The binder covers a surface of the outer-membrane lipoprotein LolB from Cellvibrionaceae made up of a short helical stretch, an exposed β-strand and their flanking proline-containing loops. It is a minibinder of 76 residues. All structures and outcomes here are computed by a model, and none is measured.

Target sequence, possibly a single domain: MTQTPTRFFAYCLSSVPAIRLPSAATILLLLTACAGQQMPDSAQQTPPLPAAPSALTQWDDYRTVLGNIAHWQVQGKLGIRVPDHSGSVYFNWKQLPEQFAILLNGPLGQGSTWVRGTDNQVSLEQAGQEARFAATAEQLMYNTLGWWLPVSELNYWVKGIPAPNQPVNQSIHYEDGTLQTLQQNGWDISYPRYQQIDGWQLPGKVVARHRLADQDSDIKLTFIINQWQLH

Starting binder: MKLKVSTFGYDLTLPFDRNEDSFFEFKDPENNISIYARVLILSENRVRVIVYKVQYDEDGKPRLLSETSEIYELED

The predicted pose of the binder on its target:
Amino acid sequence: MTQTPTRFFAYCLSSVPAIRLPSAATILLLLTACAGQQMPDSAQQTPPLPAAPSALTQWDDYRTVLGNIAHWQVQGKLGIRVPDHSGSVYFNWKQLPEQFAILLNGPLGQGSTWVRGTDNQVSLEQAGQEARFAATAEQLMYNTLGWWLPVSELNYWVKGIPAPNQPVNQSIHYEDGTLQTLQQNGWDISYPRYQQIDGWQLPGKVVARHRLADQDSDIKLTFIINQWQLH
Amino acid sequence: MKLKVSTFGYDLTLPFDRNEDSFFEFKDPENNISIYARVLILSENRVRVIVYKVQYDEDGKPRLLSETSEIYELED
Repeated sequence: MTQTPTRFFAYCLSSVPAIRLPSAATILLLLTACAGQQMPDSAQQTPPLPAAPSALTQWDDYRTVLGNIAHWQVQGKLGIRVPDHSGSVYFNWKQLPEQFAILLNGPLGQGSTWVRGTDNQVSLEQAGQEARFAATAEQLMYNTLGWWLPVSELNYWVKGIPAPNQPVNQSIHYEDGTLQTLQQNGWDISYPRYQQIDGWQLPGKVVARHRLADQDSDIKLTFIINQWQLH
Repeated sequence: MKLKVSTFGYDLTLPFDRNEDSFFEFKDPENNISIYARVLILSENRVRVIVYKVQYDEDGKPRLLSETSEIYELED
């Protein structure tokens, strides 16, 4: 049943029509439950983590294991919309523990671009042009394209999990426990569909939005993921 | 120590120990909702609080609906 967020546990004072009329002790217990939006004192402490509900522990285990898989590859199409511009590229992203390589192609292979990174350096290479370098992929993308990607967070978001070193403003989950939406680091992420790969539920589509200050514009990234490989 | 957290329309008081991670359950039986909070000790003066909203169906099966998390700076 859909609930209104503000009232439901706070009102026990008149919400017990089937209560037994008899005793003042029953009335006294109800008084502790009527402290506005406060949780009752008797419900504030529970057993240690091994007694946590399975849905919670399964999600925590899933995100931890998947987050620790550092060798993977994904390919598909990336749609980009920024103020006054939209476009798409095909991408192939290979991730390793200490390096990555992203190939971006326009339609029919036009405008091939390699973005490669190691510990402290990221490069961008286009055919017939000298390589460009930056300390981070974000800086390199901004210098080259005029907009930026949250590449360190995308490393996790494309796998359908939150980035581990950032607060989660909110997540909403599908019935099977996978992410439906995620708000993190100023981005709104949605996961319209998943695909099953080797026992994992991995995103087949990821939509990420970041609102720009001028109210009428945002950055929108749409990943259509055609193939996953995890190692 | 006590930490007050407001999320999912609930106000929670978490009486945690600075020396170990803690786990709490708060029940809202009128809605078949339980709120779980985990306090993870990051450093001497910082904790991460993760709050989960869980709904139980007619058979008692839990469904994770939502999660929030935040890092809190502790006084002293």

At the outset, the binder's sixth strand pairs with the target backbone at Val168, Ser171 and His173. Binder side chains lie against target Pro53, Leu56 and Trp59, binder Arg38 forms a salt bridge with target Asp60, and a hydrophobic cluster meets target Met39. Each mutant is made from, and compared with, the best design so far, called the incumbent. Mutations always refer to the binder.

## Mutant 1: Asn31 and Arg48

In p.Asn31Arg/p.Arg48Ile, the original loop residue Asn31 has no stable contact, while Arg48, on the fifth strand, grazes target Pro164 to Pro167. The pair leaves the predicted hold on the target far tighter, and this mutant becomes the incumbent. The pose shifts, but Arg31 makes no lasting contact and Ile48 only brushes target Gln166. Isoleucine may suit a β-strand better, though the contacts do not explain the gain and neither mutation can be credited alone.

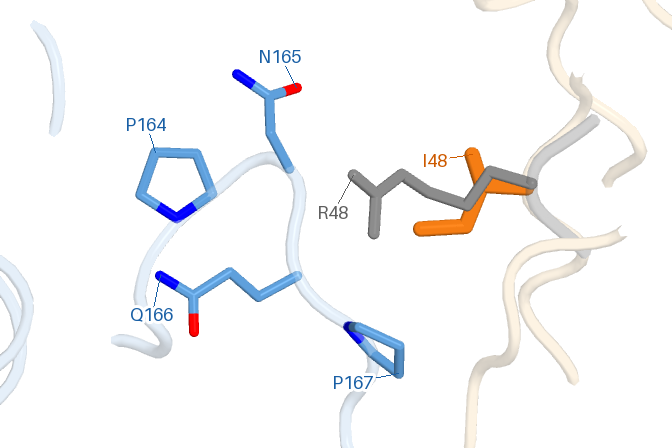
Close-up of p.Arg48Ile beside target Pro164 to Pro167, with the old side chain gray, the new one orange and target residues blue. Here and below, any dashes link polar atoms that lie close in one sampled model; some don't hold up in repeat predictions, and the text doesn't count them.

## Mutant 2: Arg63

The mutation p.Arg63Asn replaces a sixth-strand arginine that rests against target Glu175 and forms a salt bridge with it. The modelled binder is likely far looser than the incumbent. Asn63 finds no stable partner and the binder adopts a different pose, suggesting that this short side chain cannot reach the glutamate effectively.

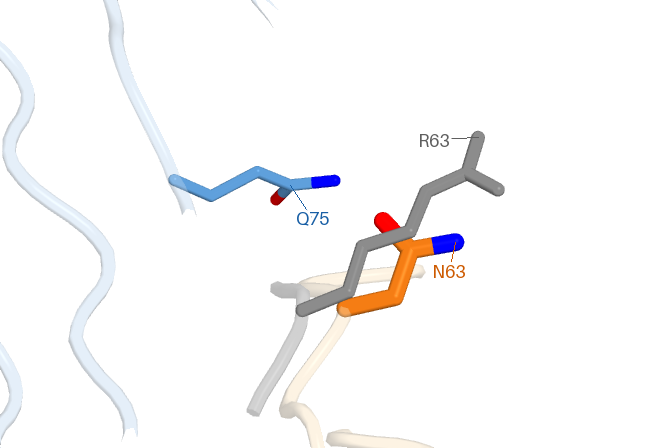
Overlay of p.Arg63Asn in the new pose, with target Gln75.

## Mutant 3: Ile50 and Arg63

The pair p.Ile50Leu/p.Arg63Tyr alters a fifth-strand residue without lasting target contact and the partner of target Glu175. Predicted binding deteriorates sharply. Leu50 stays off the interface, while Tyr63 packs against Glu175 and hydrogen-bonds to it. However, the pose shifts and binder Tyr52 loses its hydrogen bond and packing with target Asp60, a cost that either mutation could cause.

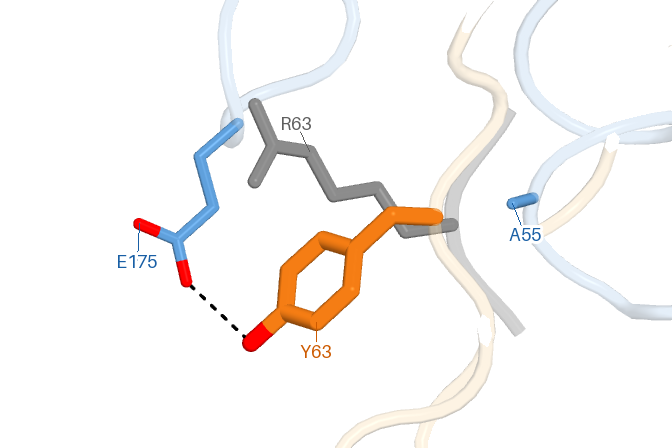
Overlay of p.Arg63Tyr in the new pose, with target Ala55 and Glu175.

## Mutant 4: Leu64 and Ser69

Both sites of p.Leu64Thr/p.Ser69Leu lie on the sixth strand, where Leu64 sits against target Trp59 and His173 and Ser69 hydrogen-bonds to the backbone of target Val168. The pair greatly weakens the computed interaction. In a different pose, Thr64 meets target Gln170 and Ile172, and Leu69 meets target Asn165. Both original anchors are gone, and their shares of the loss cannot be separated.

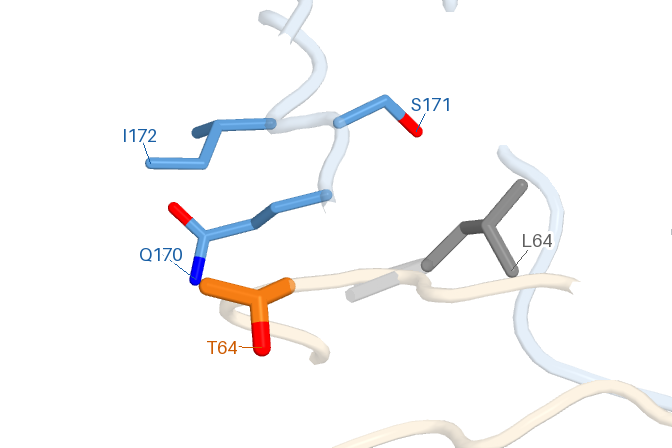
Overlay of p.Leu64Thr in the new pose, with target Gln170, Ser171 and Ile172.

## Mutant 5: Tyr36

On the fourth strand, p.Tyr36Arg replaces a ring that covers target Pro53 and Leu56. The model has this mutant binding far worse. Arg36 retains only Leu56, and as the pose shifts, binder Phe23 and Pro62 part from target Ala52 and Ala55, respectively. A flexible, charged side chain is probably a poor cover for this nonpolar patch.

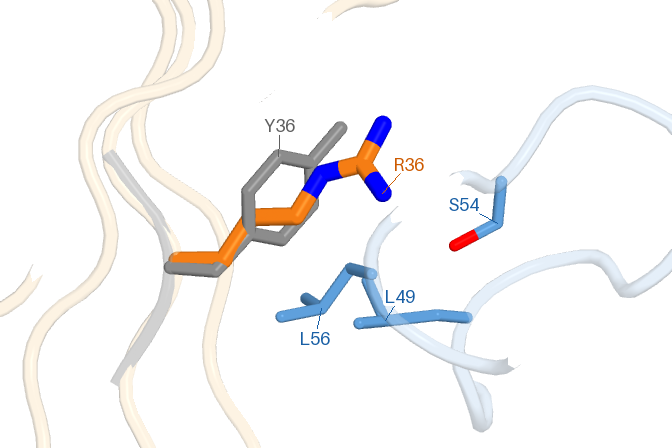
Overlay of p.Tyr36Arg in the new pose, with target Leu49, Ser54 and Leu56.

## Mutant 6: Leu64

With p.Leu64Tyr, only the leucine against target Trp59 and His173 changes. The mutant is expected to show much weaker binding than the incumbent. Tyr64 lies against target Ile172 in a different pose, which suggests that the larger, rigid ring does not fit where leucine does.

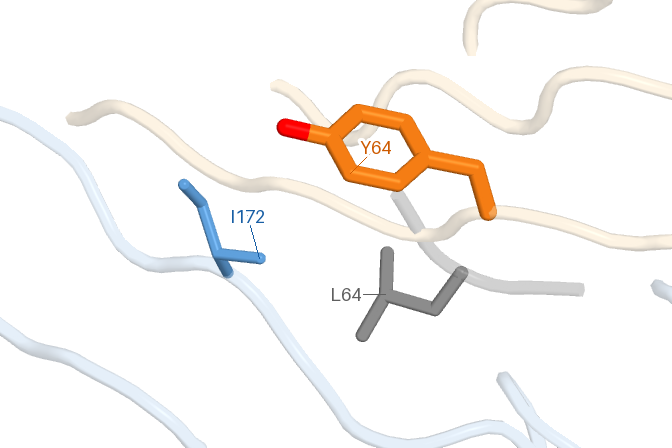
Overlay of p.Leu64Tyr in the new pose, with target Ile172.

## Mutant 7: Tyr36

The mutation p.Tyr36Ser puts a small polar residue in place of the ring over target Pro53 and Leu56. It leaves the predicted hold looser. Ser36 scarcely reaches either residue, and in the shifted pose binder Glu25 takes up contact with Pro53 while binder Pro62 loses it. As with arginine, the likely cost is poorer coverage of the patch.

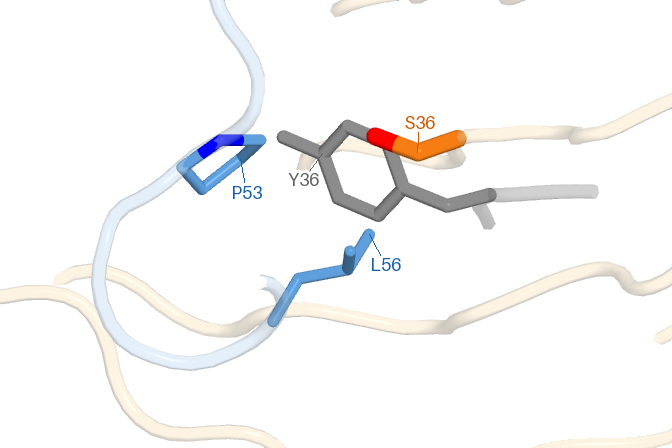
Close-up of p.Tyr36Ser with target Pro53 and Leu56.

## Mutant 8: Phe23 and Arg63

In p.Phe23Ile/p.Arg63Asn, the residues replaced are a third-strand phenylalanine touching target Ala52 and the arginine paired with target Glu175. By prediction, this binder is likely looser than the incumbent. The pose shifts, with Ile23 keeping Ala52 and Asn63 only skimming target Ala55 and Glu175. The loss is smaller than with p.Arg63Asn alone, so isoleucine may soften it, although the contacts do not show how.

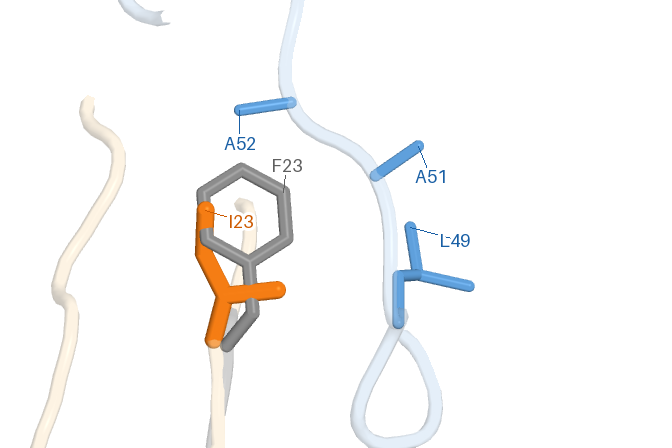
Overlay of p.Phe23Ile in the new pose, with target Leu49, Ala51 and Ala52.

## Mutant 9: Glu67 and Ile71

The pair p.Glu67Ala/p.Ile71Met changes the sixth strand. Glu67 hydrogen-bonds to target Trp59, forms a salt bridge with the target's own Arg63 and pairs through its backbone with target Ser171, despite lying near the like-charged target Asp60. Ile71 rests on target Pro167. Computed binding deteriorates steeply, and the model cannot place the binder reliably. Losing the carboxylate is a plausible cause, but a contribution from Met71 is not excluded.

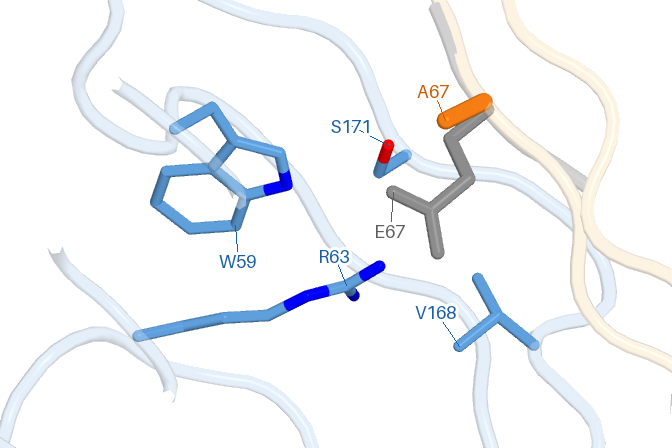
The p.Glu67Ala mutation laid onto the incumbent's pose, with target Trp59, Arg63, Val168 and Ser171.

## Mutant 10: Tyr36 and Ser69

The mutations p.Tyr36Ile/p.Ser69Trp replace the ring over target Pro53 and Leu56 and the serine bonded to target Val168. Together they severely weaken the predicted interaction. No dependable pose emerges, so new contacts cannot be assigned. Reduced coverage at position 36 and crowding at position 69 are both possible causes.

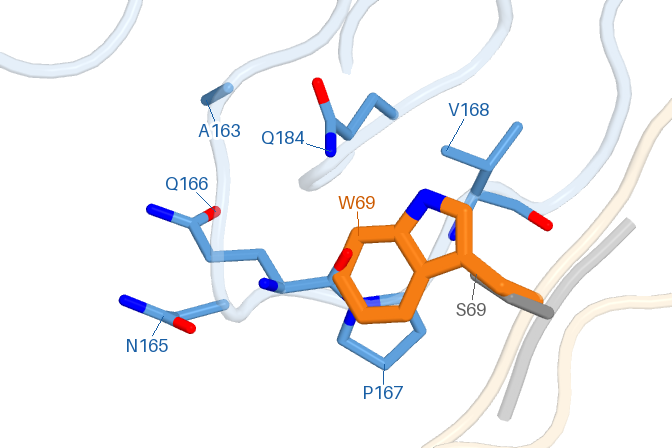
The p.Ser69Trp mutation laid onto the incumbent's pose, with target Ala163, Asn165 to Val168 and Gln184.

## Mutant 11: Phe8 and Ser69

In p.Phe8Thr/p.Ser69Trp, a loop residue with no lasting target contact changes along with the serine at target Val168. The mutant is modelled to bind far worse, and its placement is uncertain. Suspicion falls on the tryptophan shared with the previous mutant, though Phe8 could matter to the binder's own fold.

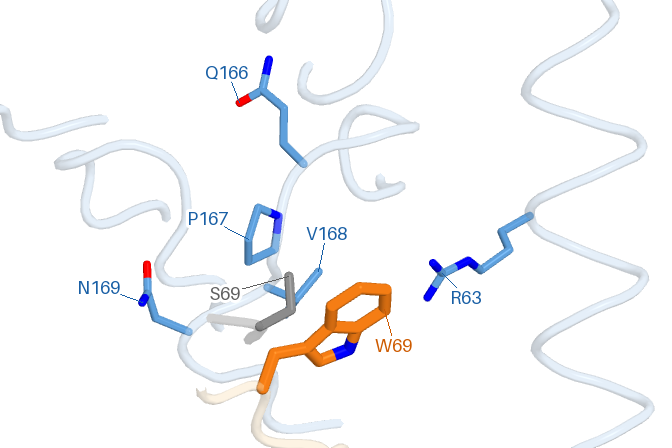
Close-up of p.Ser69Trp with target Arg63 and Gln166 to Asn169.

## Mutant 12: Tyr56 and Leu64

The pair p.Tyr56Gln/p.Leu64Ile replaces a fifth-strand tyrosine that grazes target Pro53 and the leucine against target Trp59 and His173. Weaker binding than the incumbent's is expected. The pose shifts and Gln56 makes no stable contact, but Ile64 keeps both partners. Either isoleucine's different branching or the missing ring may account for the decline.

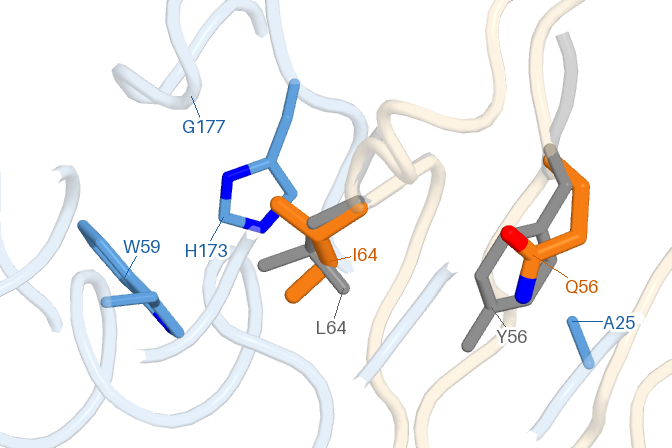
Overlay of p.Leu64Ile and p.Tyr56Gln in the new pose, with target Ala25, Trp59, His173 and Gly177.

## Mutant 13: Phe23 and Arg63

With p.Phe23His/p.Arg63Phe, the residues touching target Ala52 and Glu175 change together. The predicted hold stays about as it was, and the incumbent is retained. In a different pose, His23 has no steady partner and Phe63 lies against Glu175. The salt bridge thus seems dispensable in this combination, perhaps because a long ring still supplies packing.

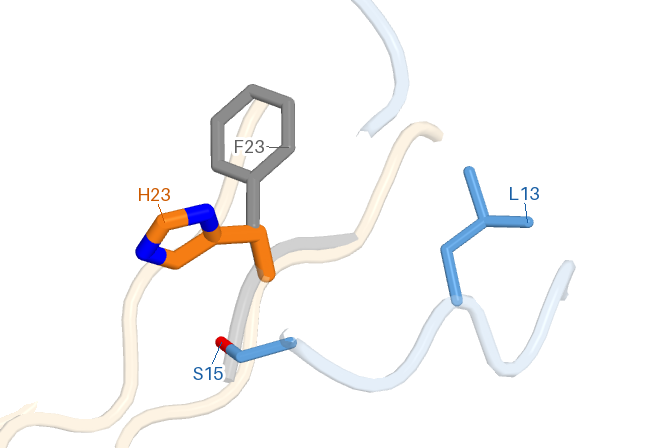
Overlay of p.Phe23His in the new pose, with target Leu13 and Ser15.

## Mutant 14: Ser69

The single mutation p.Ser69Tyr replaces the serine whose backbone and hydroxyl both bond to the backbone of target Val168. The modelled binder is likely far looser, and no reliable pose is found. This position alone can therefore account for a large loss. Like leucine and tryptophan, tyrosine probably cannot reproduce the short-range hydroxyl bond and crowds the paired strands.

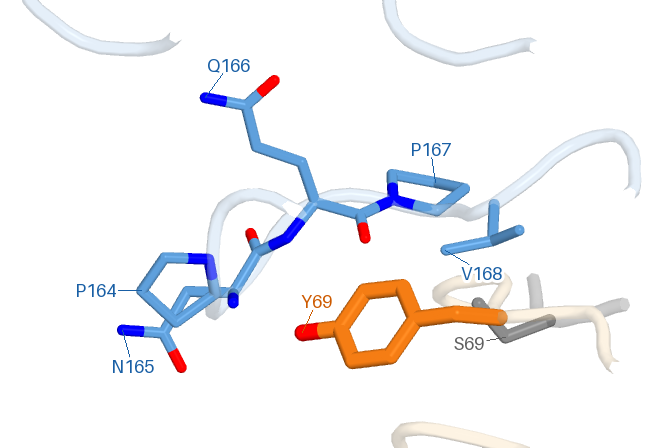
The p.Ser69Tyr mutation laid onto the incumbent's pose, with target Pro164 to Val168.

## Mutant 15: Leu64

The mutation p.Leu64Gln places an amide where leucine meets target Trp59 and His173. Predicted binding deteriorates. Gln64 moves to target Ile172 as the pose shifts. Binder Tyr36 gains target Ala52 and binder Leu65 gains target Leu56 and His173, but binder Phe23, Tyr52 and Pro62 lose their packing against target Ala52, Asp60 and Ala55, respectively. The site appears to need both leucine's shape and its nonpolar surface.

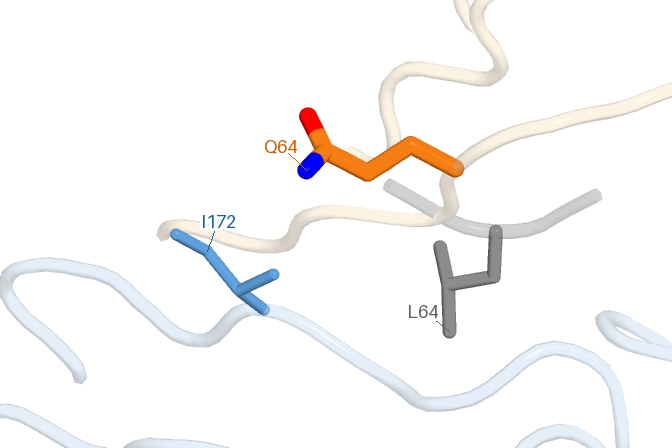
Overlay of p.Leu64Gln in the new pose, with target Ile172.

## Mutant 16: Pro62 and Arg63

The pair p.Pro62Tyr/p.Arg63Ile replaces the sixth-strand proline against target Pro53 and Ala55 and the arginine beside target Glu175. It greatly weakens the computed interaction. In the shifted pose, Tyr62 keeps only Pro53 and Ile63 hardly reaches Glu175. Both sites seem to fit less closely, and neither can be singled out.

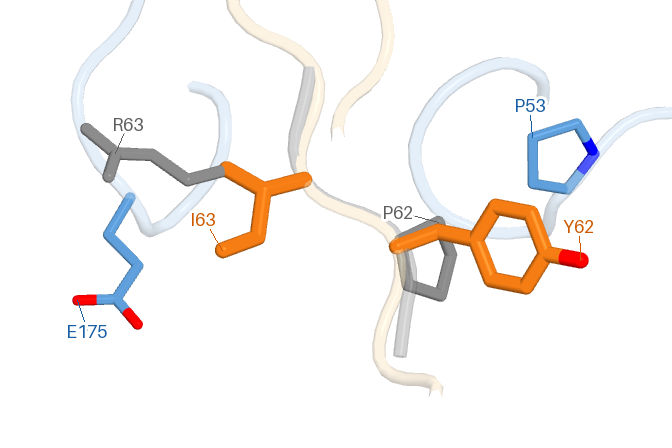
Overlay of p.Pro62Tyr and p.Arg63Ile in the new pose, with target Pro53 and Glu175.

## Mutant 17: Ile48

The mutation p.Ile48Phe replaces the isoleucine that just brushes target Gln166. The mutant is predicted to bind better and becomes the incumbent. Phe48 packs against target Asn165 and Gln166, and a shift in pose brings binder Glu70 against target Pro167. The broad ring probably supplies a surface for this loop that neither arginine nor isoleucine provides.

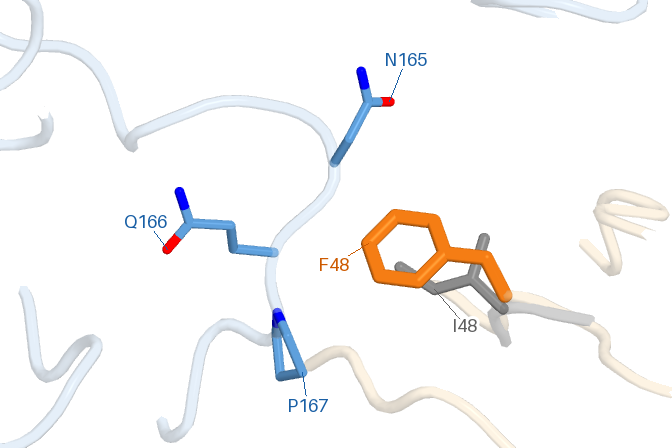
Overlay of p.Ile48Phe in the new pose, with target Asn165, Gln166 and Pro167.

## The resulting design

The best design overall is p.Asn31Arg/p.Arg48Phe relative to the start. It is predicted to bind far better than the starting binder, with a confidently modelled interface.

Final binder: MKLKVSTFGYDLTLPFDRNEDSFFEFKDPERNISIYARVLILSENRVFVIVYKVQYDEDGKPRLLSETSEIYELED

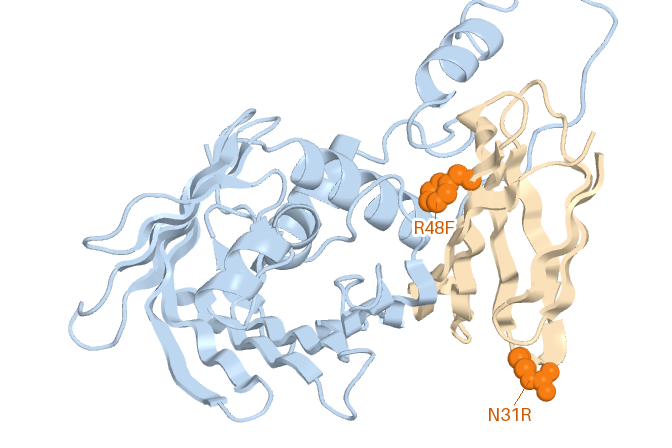
The whole final complex, with the target pale blue, the binder pale orange and the side chains that differ from the start as orange spheres.

The predictions favor a binder whose sixth strand pairs with target Val168, Ser171 and His173. Along that strand they favor leucine at position 64 against target Trp59 and His173, and a small hydroxyl at 69. Glutamate at 67, facing target Trp59 and Arg63, and proline at 62 also appear worth keeping, though neither is tested alone. Position 63 seems to need reach toward target Glu175: arginine serves, and phenylalanine is tolerated alongside His23, whereas mutants carrying asparagine, isoleucine or tyrosine fare worse.

Around the strand, the predictions favor aromatic rings, with Tyr36 over target Pro53 and Leu56 and Phe48 against target Asn165 and Gln166. Binder Arg38 and Tyr52 engage target Asp60, but are never varied. The changes to avoid are bulk at position 69, a polar or oversized residue at 64, and a small or charged replacement for the ring at 36.